# Editing a minibinder against a bacterial peroxiredoxin

The target is a bacterial thioredoxin-dependent peroxiredoxin.

Target sequence: MKALEEKLDLSFPVKAVVDGEKWEGPFAELIKRPTVVSVYMRNNTSSCDKQTVQMQTVAEELDKKGIGLIGLSKDTVGSHLKYAAKHGLSFPLVSDPDHLFAQATDSLVEKKMYGKTFLGPTRSAYLLRDDLSLAAAVEKVTSAAHGDELLSLVKEI

Starting binder: GLARSLRRARQFVRYMNELHRLRRRGIGFGSPRYRFLNRQIETRIDRFSDLDKAIVRRLFAAQ

This is the structural model for those sequences.
């Protein structure tokens, strides 16, 4: 993981669901205020659904504090569109199948399958300032407690 | 069917072997080719049937 206070390079293009519609542009353009980026593995799994629903329970409070909220996974934008509608998620969902956010945060970990190694993200959350500096992180998310984790995380600014 | 599973499993094994070769050469996630291979591996794992998994295990064991 990048050191706290380091500026991240978030200039890479992404597709996302924003306000219920498909969106495309540099990831950095989604960061117009201090923003939490919550990273999960994939849509429609028990743990990830708990995480995203927990994010929704605090979305209004974060917005009142002037803090943005983004969910990020490897799922396609089409999957995110259906997923947001299914769970009533109001925050943007970013499609990052190449794990460019995990690369930008230096948070890629080794995953093993069939005795072979590939790379992927961890279940984590990052508080970014509007200048793209990393203010704080939850390095290991507990899905069922994630709303409280985010309320605690944002106290760092 | 079996023929489709064998084709999927062989392609997955080729992608994983190429990824491993890149790693041995010191080529990592900064490379577009490495990211492409890594994505192909992950998306296929997500969609593997039990038959796909069994064939992949056998193909790696035979290497």
């Amino acid at each position: 993981m990048k050191a706290l206070e380091e500026k991240l390079d978030l200039s890479f293009p992404v597709k996302a669901v924003v306000d219920g519609e498909k969106w495309e542009g540099p990831f950095a353009e989604l960061i117009k205020r201090p923003t939490v980026v919550s990273v999960y593995m994939r849509n429609n799994t028990s743990s990830c659904d708990k995480q995203t629903v927990q994010m929704q329970t605090v979305a209004e409070e974060l917005d009142k504090k002037g803090i943005g909220l983004i969910g990020l996974s490897k799922d396609t934008v089409g999957s995110h569109l259906k997923y947001a509608a299914k769970h009533g998620l109001s925050f943007p969902l970013v499609s990052d199948p190449d794990h460019l956010f995990a690369q930008a945060t230096d948070s890629l970990v080794e995953k093993k399958m069939y005795g072979k190694t590939f790379l992927g993200p961890t279940r984590s959350a990052y508080l970014l300032r509007d200048d793209l500096s990393l203010a704080a992180a939850v390095e290991k998310v507990t899905s069922a407690a994630h709303g409280d984790e985010l309320l605690s995380l944002v106290k760092e600014i | 069917g079996l023929a489709r599973s064998l084709r999927r499993a062989r392609q997955f094994v080729r992608y994983m072997n190429e990824l491993h070769r890149l790693r041995r050469r010191g080529i990592g996630f900064g490379s577009p080719r490495y990211r492409f291979l890594n994505r192909q591996i992950e998306t296929r794992i997500d969609r593997f049937s039990d038959l796909d998994k069994a064939i992949v295990r056998r193909l790696f064991a035979a290497q």

Binding has not been measured; every structure and outcome here is a computer prediction.

## N38Q, E42M and D46A

Problem: Is the binder predicted to bind better with N38Q, E42M and D46A in its second helix?

Solution: No, far worse, and the model cannot place it reliably. In the starting design, Asn38 hydrogen-bonds to the target's Leu119 backbone, while Glu42 and Asp46 form salt bridges with the target's Lys74, and Asp46 also with its Arg42. Removing both acids beside this positive patch is a plausible cause, though no edit is isolated.

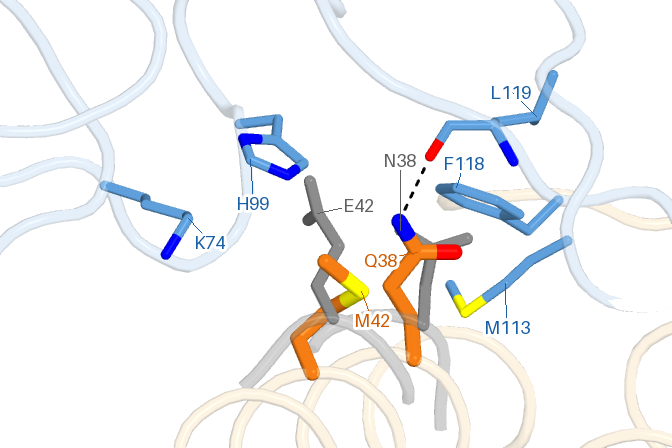
E42M and N38Q near the target's Lys74, His99 and Leu119, with old side chains gray, new ones orange and target residues blue. Only one of the repeated predictions is pictured each time, with dashes for its possible hydrogen bonds; only those that persist from model to model count as bonds in the text.

## R35D

Problem: Does R35D, in the second helix, strengthen the binder's predicted hold?

Solution: No, it gets weaker. Arg35 rests against the target's Leu100, whereas the shorter aspartate only grazes the target's Asp98, whose like charge may repel it. The binder's Phe29 also loses its backbone hydrogen bond to the target's Gln103.

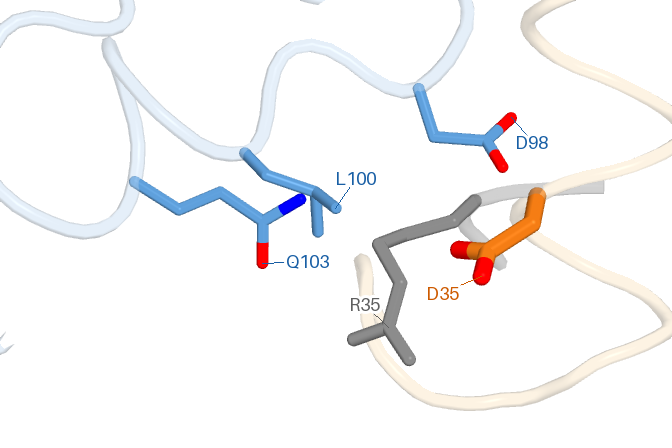
R35D with the target's Asp98, Leu100 and Gln103.

## F29Y

Problem: Could F29Y, in the loop after the first helix, cost the binder some of its predicted grip?

Solution: No, the grip tightens. Tyrosine gives up some of phenylalanine's contacts but stays against the target's Gln103, Leu108 and Leu119, and gains a hydrogen bond to the target's Asp98 backbone. The site seems to suit a ring with a polar tip. This design becomes the parent sequence, on which further edits are made.

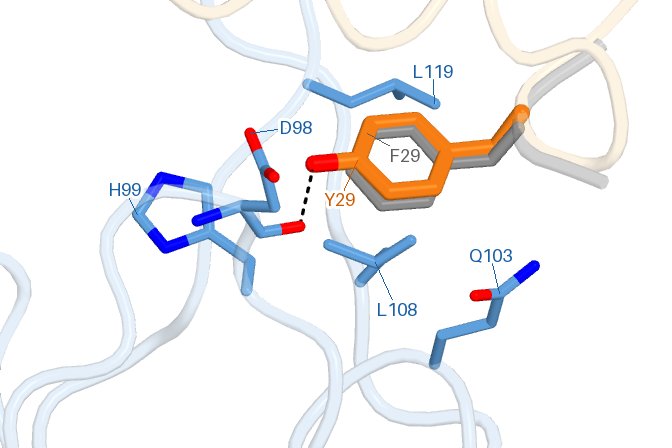
F29Y among the target's Asp98, Gln103, Leu108 and Leu119.

## R23Q

Problem: Does the model expect better binding with R23Q in the first helix?

Solution: No, about the same. Arg23 forms a salt bridge with the target's Glu110 and leans on its Thr117. Glutamine instead hydrogen-bonds to that threonine's side chain and backbone, apparently an even trade. The parent sequence keeps arginine.

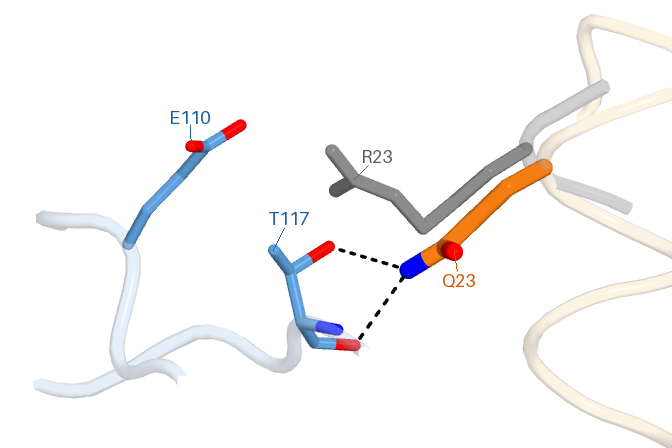
R23Q beside the target's Glu110 and Thr117.

## I45W

Problem: Does I45W, in the second helix, strengthen predicted binding?

Solution: No, it weakens. Ile45 sits against the target's Met113 and Phe118. Tryptophan contacts Met113 and Tyr114 instead, and the binder's Phe12 shifts from that tyrosine to the methionine. The large ring may fit this space poorly, so isoleucine stays.

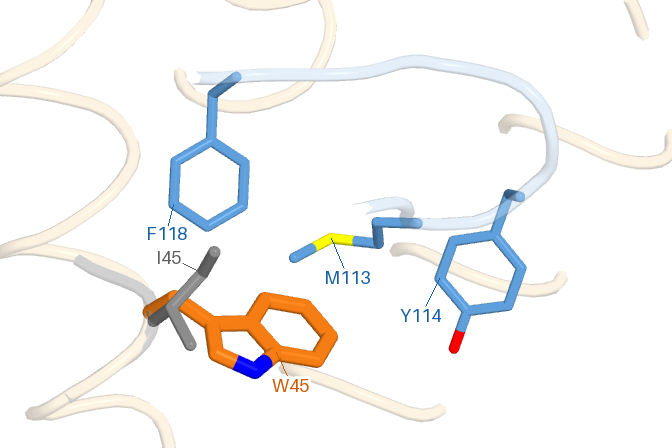
I45W with the target's Met113, Tyr114 and Phe118.

## N17D

Problem: Could N17D, in the first helix, loosen the modelled grip?

Solution: No, the grip stays much as before. Neither asparagine nor aspartate makes a lasting contact with the target, which probably explains why the added charge matters little. The edit is not adopted in this trial.

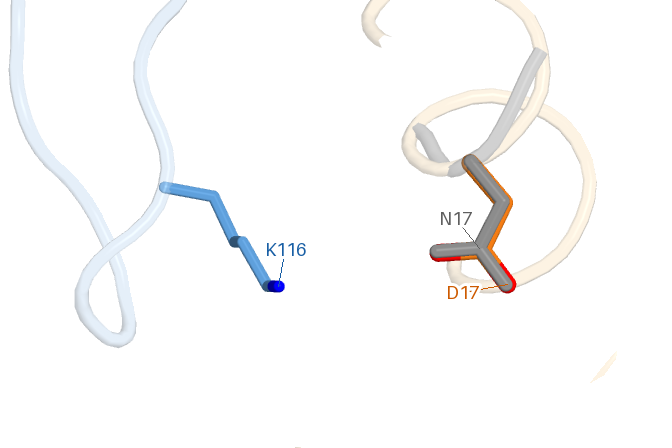
N17D and the target's Lys116.

## F12V, M16N and I41T

Problem: Is binding predicted to improve with F12V and M16N in the first helix and I41T in the second?

Solution: No, it is worse. Val12 loses phenylalanine's contact with the target's Tyr114. Asn16 replaces methionine's packing against the target's Lys116 with a hydrogen bond to its backbone, while Thr41, like isoleucine, touches the target's Phe118. The binder's Leu19 and Arg23 also lose contacts. Reduced nonpolar surface may be responsible, but the edits cannot be judged separately.

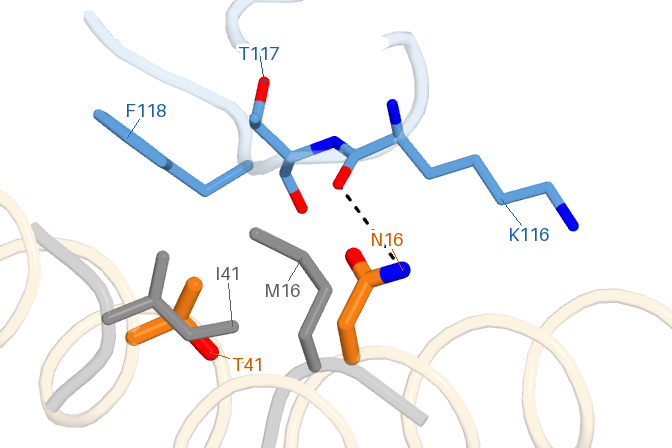
M16N and I41T near the target's Lys116, Thr117 and Phe118.

## M16F

Problem: Does M16F strengthen the first helix's modelled hold on the target?

Solution: Yes, predicted binding strengthens. Methionine reaches only the target's Lys116, while phenylalanine spans Lys116, Thr117 and Phe118. A broad, flat ring seems to cover this strand more fully. M16F joins F29Y in the parent sequence.

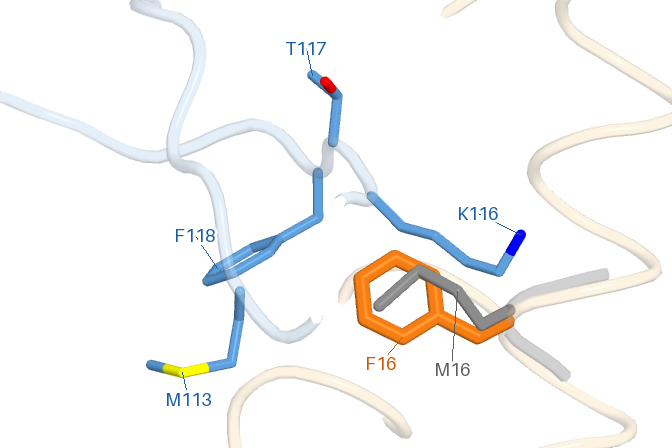
M16F against the target's Lys116, Thr117 and Phe118.

## F16Q, I45M and K53R

Problem: Could F16Q, I45M and K53R, one in each helix, cost the binder predicted grip?

Solution: Yes, it loosens greatly. Gln16 retains the target's Lys116 but loses its Thr117 and Phe118. Met45 keeps isoleucine's partners, and Arg53, like lysine, only brushes the target's Tyr114. Losing the ring at position 16 is the likeliest explanation, although this trial does not isolate it.

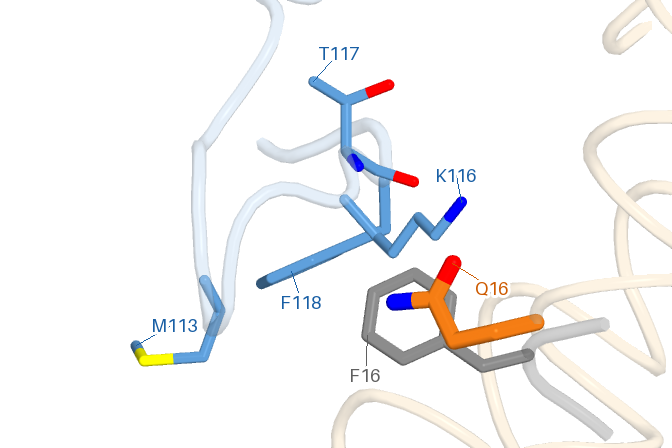
F16Q with the target's Lys116, Thr117 and Phe118.

## F60M

Problem: Is the binder expected to bind better with F60M in its third helix?

Solution: No, about the same. Both side chains lie against the target's Tyr114 and Lys116, suggesting that a sizeable nonpolar group suffices without being aromatic. The parent sequence retains phenylalanine.

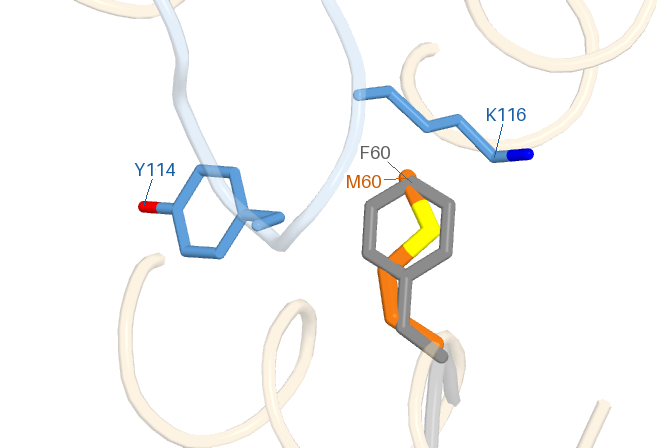
F60M beside the target's Tyr114 and Lys116.

## Y29N, N38E and E42K

Problem: Do Y29N in the loop and N38E and E42K in the second helix strengthen the computed hold?

Solution: No, it becomes far weaker, and the binder docks differently. The three positions leave their partners, including the target's Asp98, Leu119 and Lys74. Glu38 now forms a salt bridge with the target's Lys86, Lys42 touches its Ala85 and Lys86, and Asn29 hardly makes contact. Losing a ring and reversing the charge that faces the target's Lys74 could both disfavor the original arrangement.

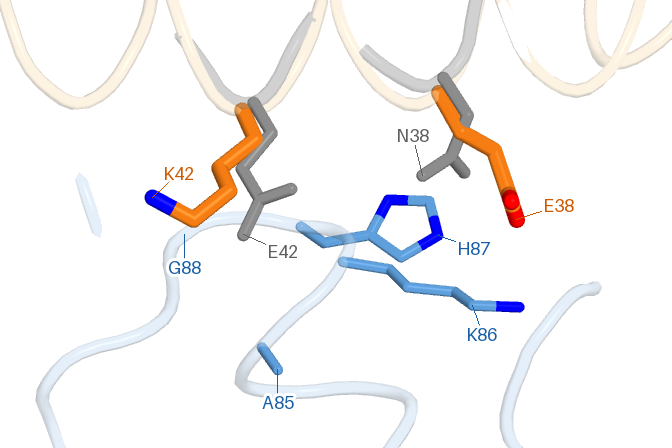
E42K and N38E near the target's Ala85 and Lys86, with the old binder overlaid on the new pose.

## R39S

Problem: Could R39S, in the second helix, weaken the predicted grip?

Solution: Yes, the grip loosens. Arg39 lies along the target's Pro97 and forms a salt bridge with its Asp98. Serine scarcely reaches either, so both length and positive charge probably help here. Arginine stays.

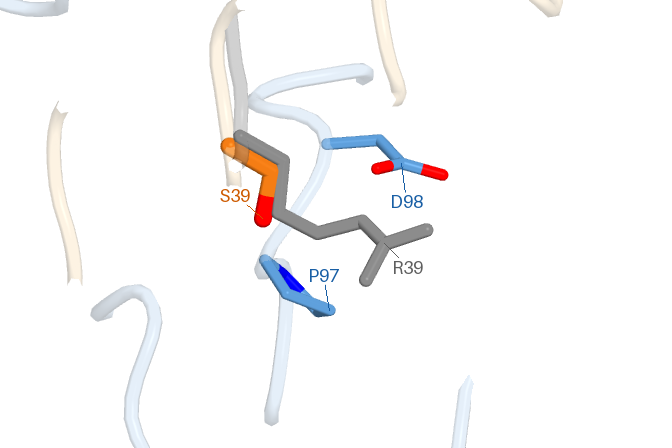
R39S with the target's Pro97 and Asp98.

## G1D, N17D and I45N

Problem: Is binding predicted to improve with G1D at the N-terminus, N17D in the first helix and I45N in the second?

Solution: Yes, it is better. Asn45 keeps isoleucine's contact with the target's Met113 and exchanges Phe118 for Tyr114, to which it also hydrogen-bonds. The binder's His20 gains contact with the target's Lys116 and a hydrogen bond to its Thr117 backbone.

Neither aspartate holds a steady target contact, and N17D alone made little difference earlier. That points toward I45N without establishing it as the cause. All three edits enter the parent sequence.

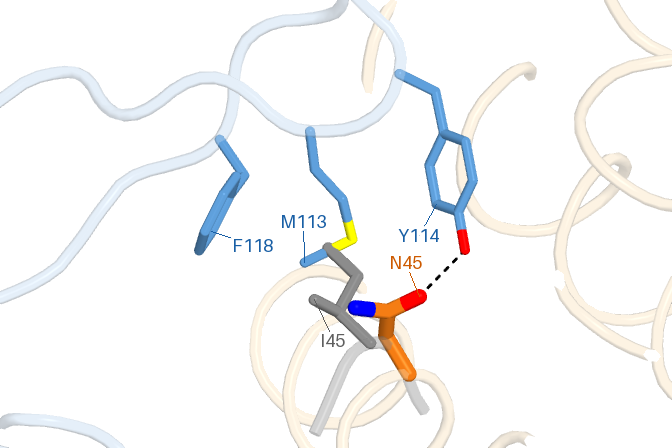
I45N with the target's Met113, Tyr114 and Phe118.

## N38R

Problem: Does N38R, in the second helix, strengthen modelled binding?

Solution: No, it gets far weaker. Arginine preserves asparagine's contact with the target's Phe118 and hydrogen bond to the Leu119 backbone, and even adds a bond to His99. However, packing on Leu119 disappears, and the binder's Phe16, Leu19 and Tyr34 each lose a contact. The long side chain may disturb the fit around it.

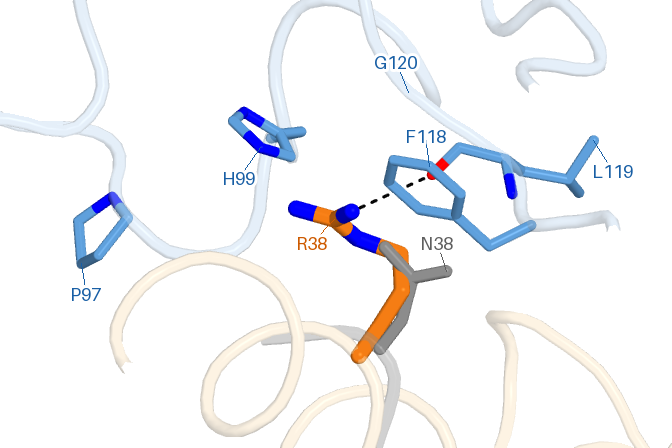
N38R among the target's His99, Phe118 and Leu119.

## V56M

Problem: Could V56M, in the third helix, cost some of the expected grip?

Solution: Yes, it loosens. Methionine touches the target's Tyr114 as valine does, but the binder's Asn45 and Lys53 no longer pack against that ring. The longer residue may crowd its neighbors, and a new hydrogen bond from the binder's Gln63 to the target's Lys116 apparently fails to compensate.

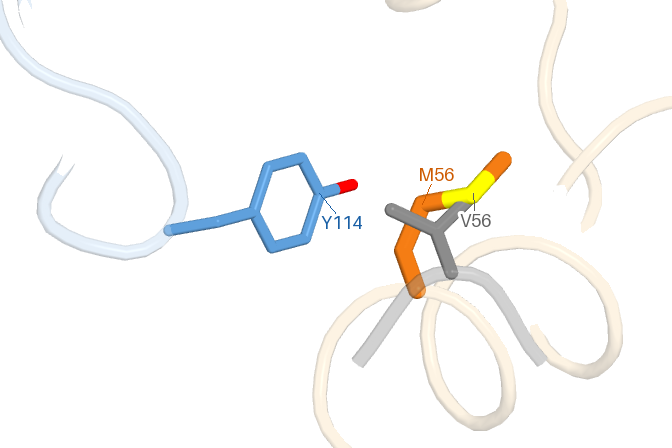
V56M beside the target's Tyr114.

## N38Y, V56S and F60E

Problem: Does the model favor the binder with N38Y in the second helix and V56S and F60E in the third?

Solution: No, predicted binding is far worse, with no dependable placement on the target. Tyrosine adds bulk where Asn38 meets the target's Phe118 and Leu119, while serine and glutamate replace nonpolar partners of the target's Tyr114. Any of these changes could contribute.

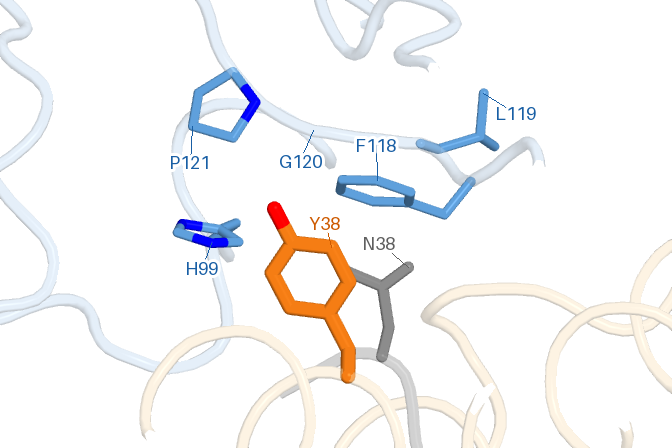
N38Y with the target's His99, Phe118 and Leu119.

## R23Y

Problem: Does R23Y, in the first helix, strengthen the predicted hold?

Solution: No, it weakens. Tyrosine turns arginine's salt bridge with the target's Glu110 into a hydrogen bond and loses contact with its Thr117. Glutamine managed without the salt bridge but engaged that threonine, so losing both may be what matters.

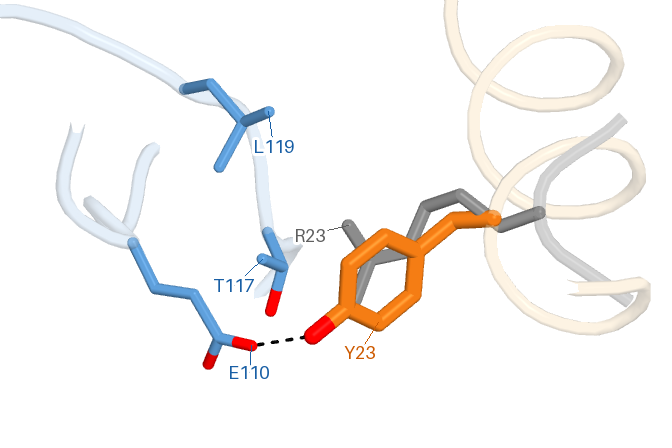
R23Y with the target's Glu110 and Thr117.

## E42H

Problem: Could E42H, in the second helix, cost the binder some of its computed grip?

Solution: Yes, a great deal. Glu42 forms a salt bridge with the target's Lys74, hydrogen-bonds to its His99 and touches its Phe118. Histidine, usually uncharged, keeps only the last contact. This single edit suggests that the acid is important, consistent with both earlier combinations that replaced it.

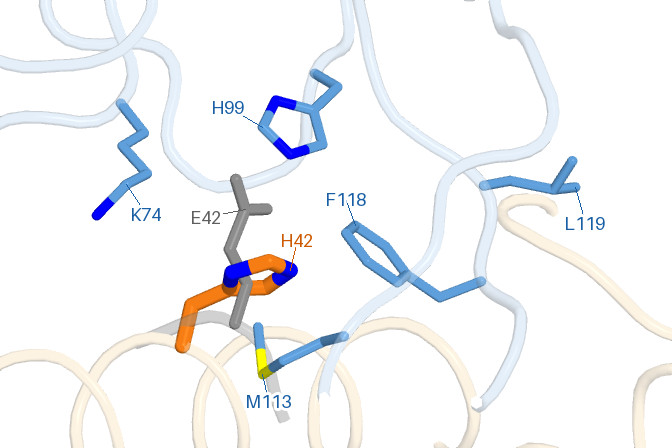
E42H among the target's Lys74, His99 and Phe118.

## The resulting design

The best design overall carries G1D, M16F, N17D, F29Y and I45N. It is predicted to bind far better than the starting design, with a confidently modelled interface.

Final sequence: DLARSLRRARQFVRYFDELHRLRRRGIGYGSPRYRFLNRQIETRNDRFSDLDKAIVRRLFAAQ

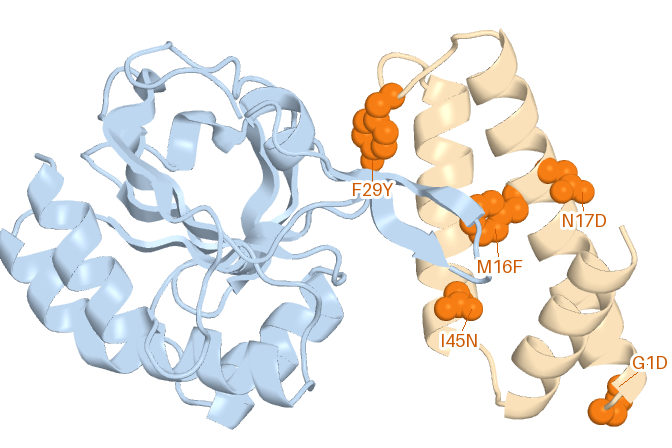
The final complex, with the target pale blue, the binder pale orange and side chains that differ from the start as orange spheres.

## What this target wants from a binder

The predictions favor aromatic rings at two binder positions: Phe16 across the target's Lys116 to Phe118 strand, and Tyr29 against its Leu108 and Leu119, with a hydrogen bond to its Asp98 backbone.

They also favor matched charges along the binder's second helix: Glu42 facing the target's Lys74, and Arg39 facing its Asp98. The binder's Asp46 pairs with the target's Arg42 and Lys74, though it is never edited alone. Compact Asn38 fares better at the target's Leu119 backbone than any larger residue tried.

Around the target's Met113 and Tyr114, the favored binder has Phe12, a small Val56, phenylalanine or methionine at 60 and, tentatively, Asn45. Binder position 23 accepts arginine or glutamine, both of which reach the target's Thr117.

The predictions argue against extra bulk at binder positions 38, 45 and 56, tyrosine at 23, an acid at 35, and removing the charges at 39 and 42. A new hydrogen bond is no guarantee of improvement when the packing around it is lost.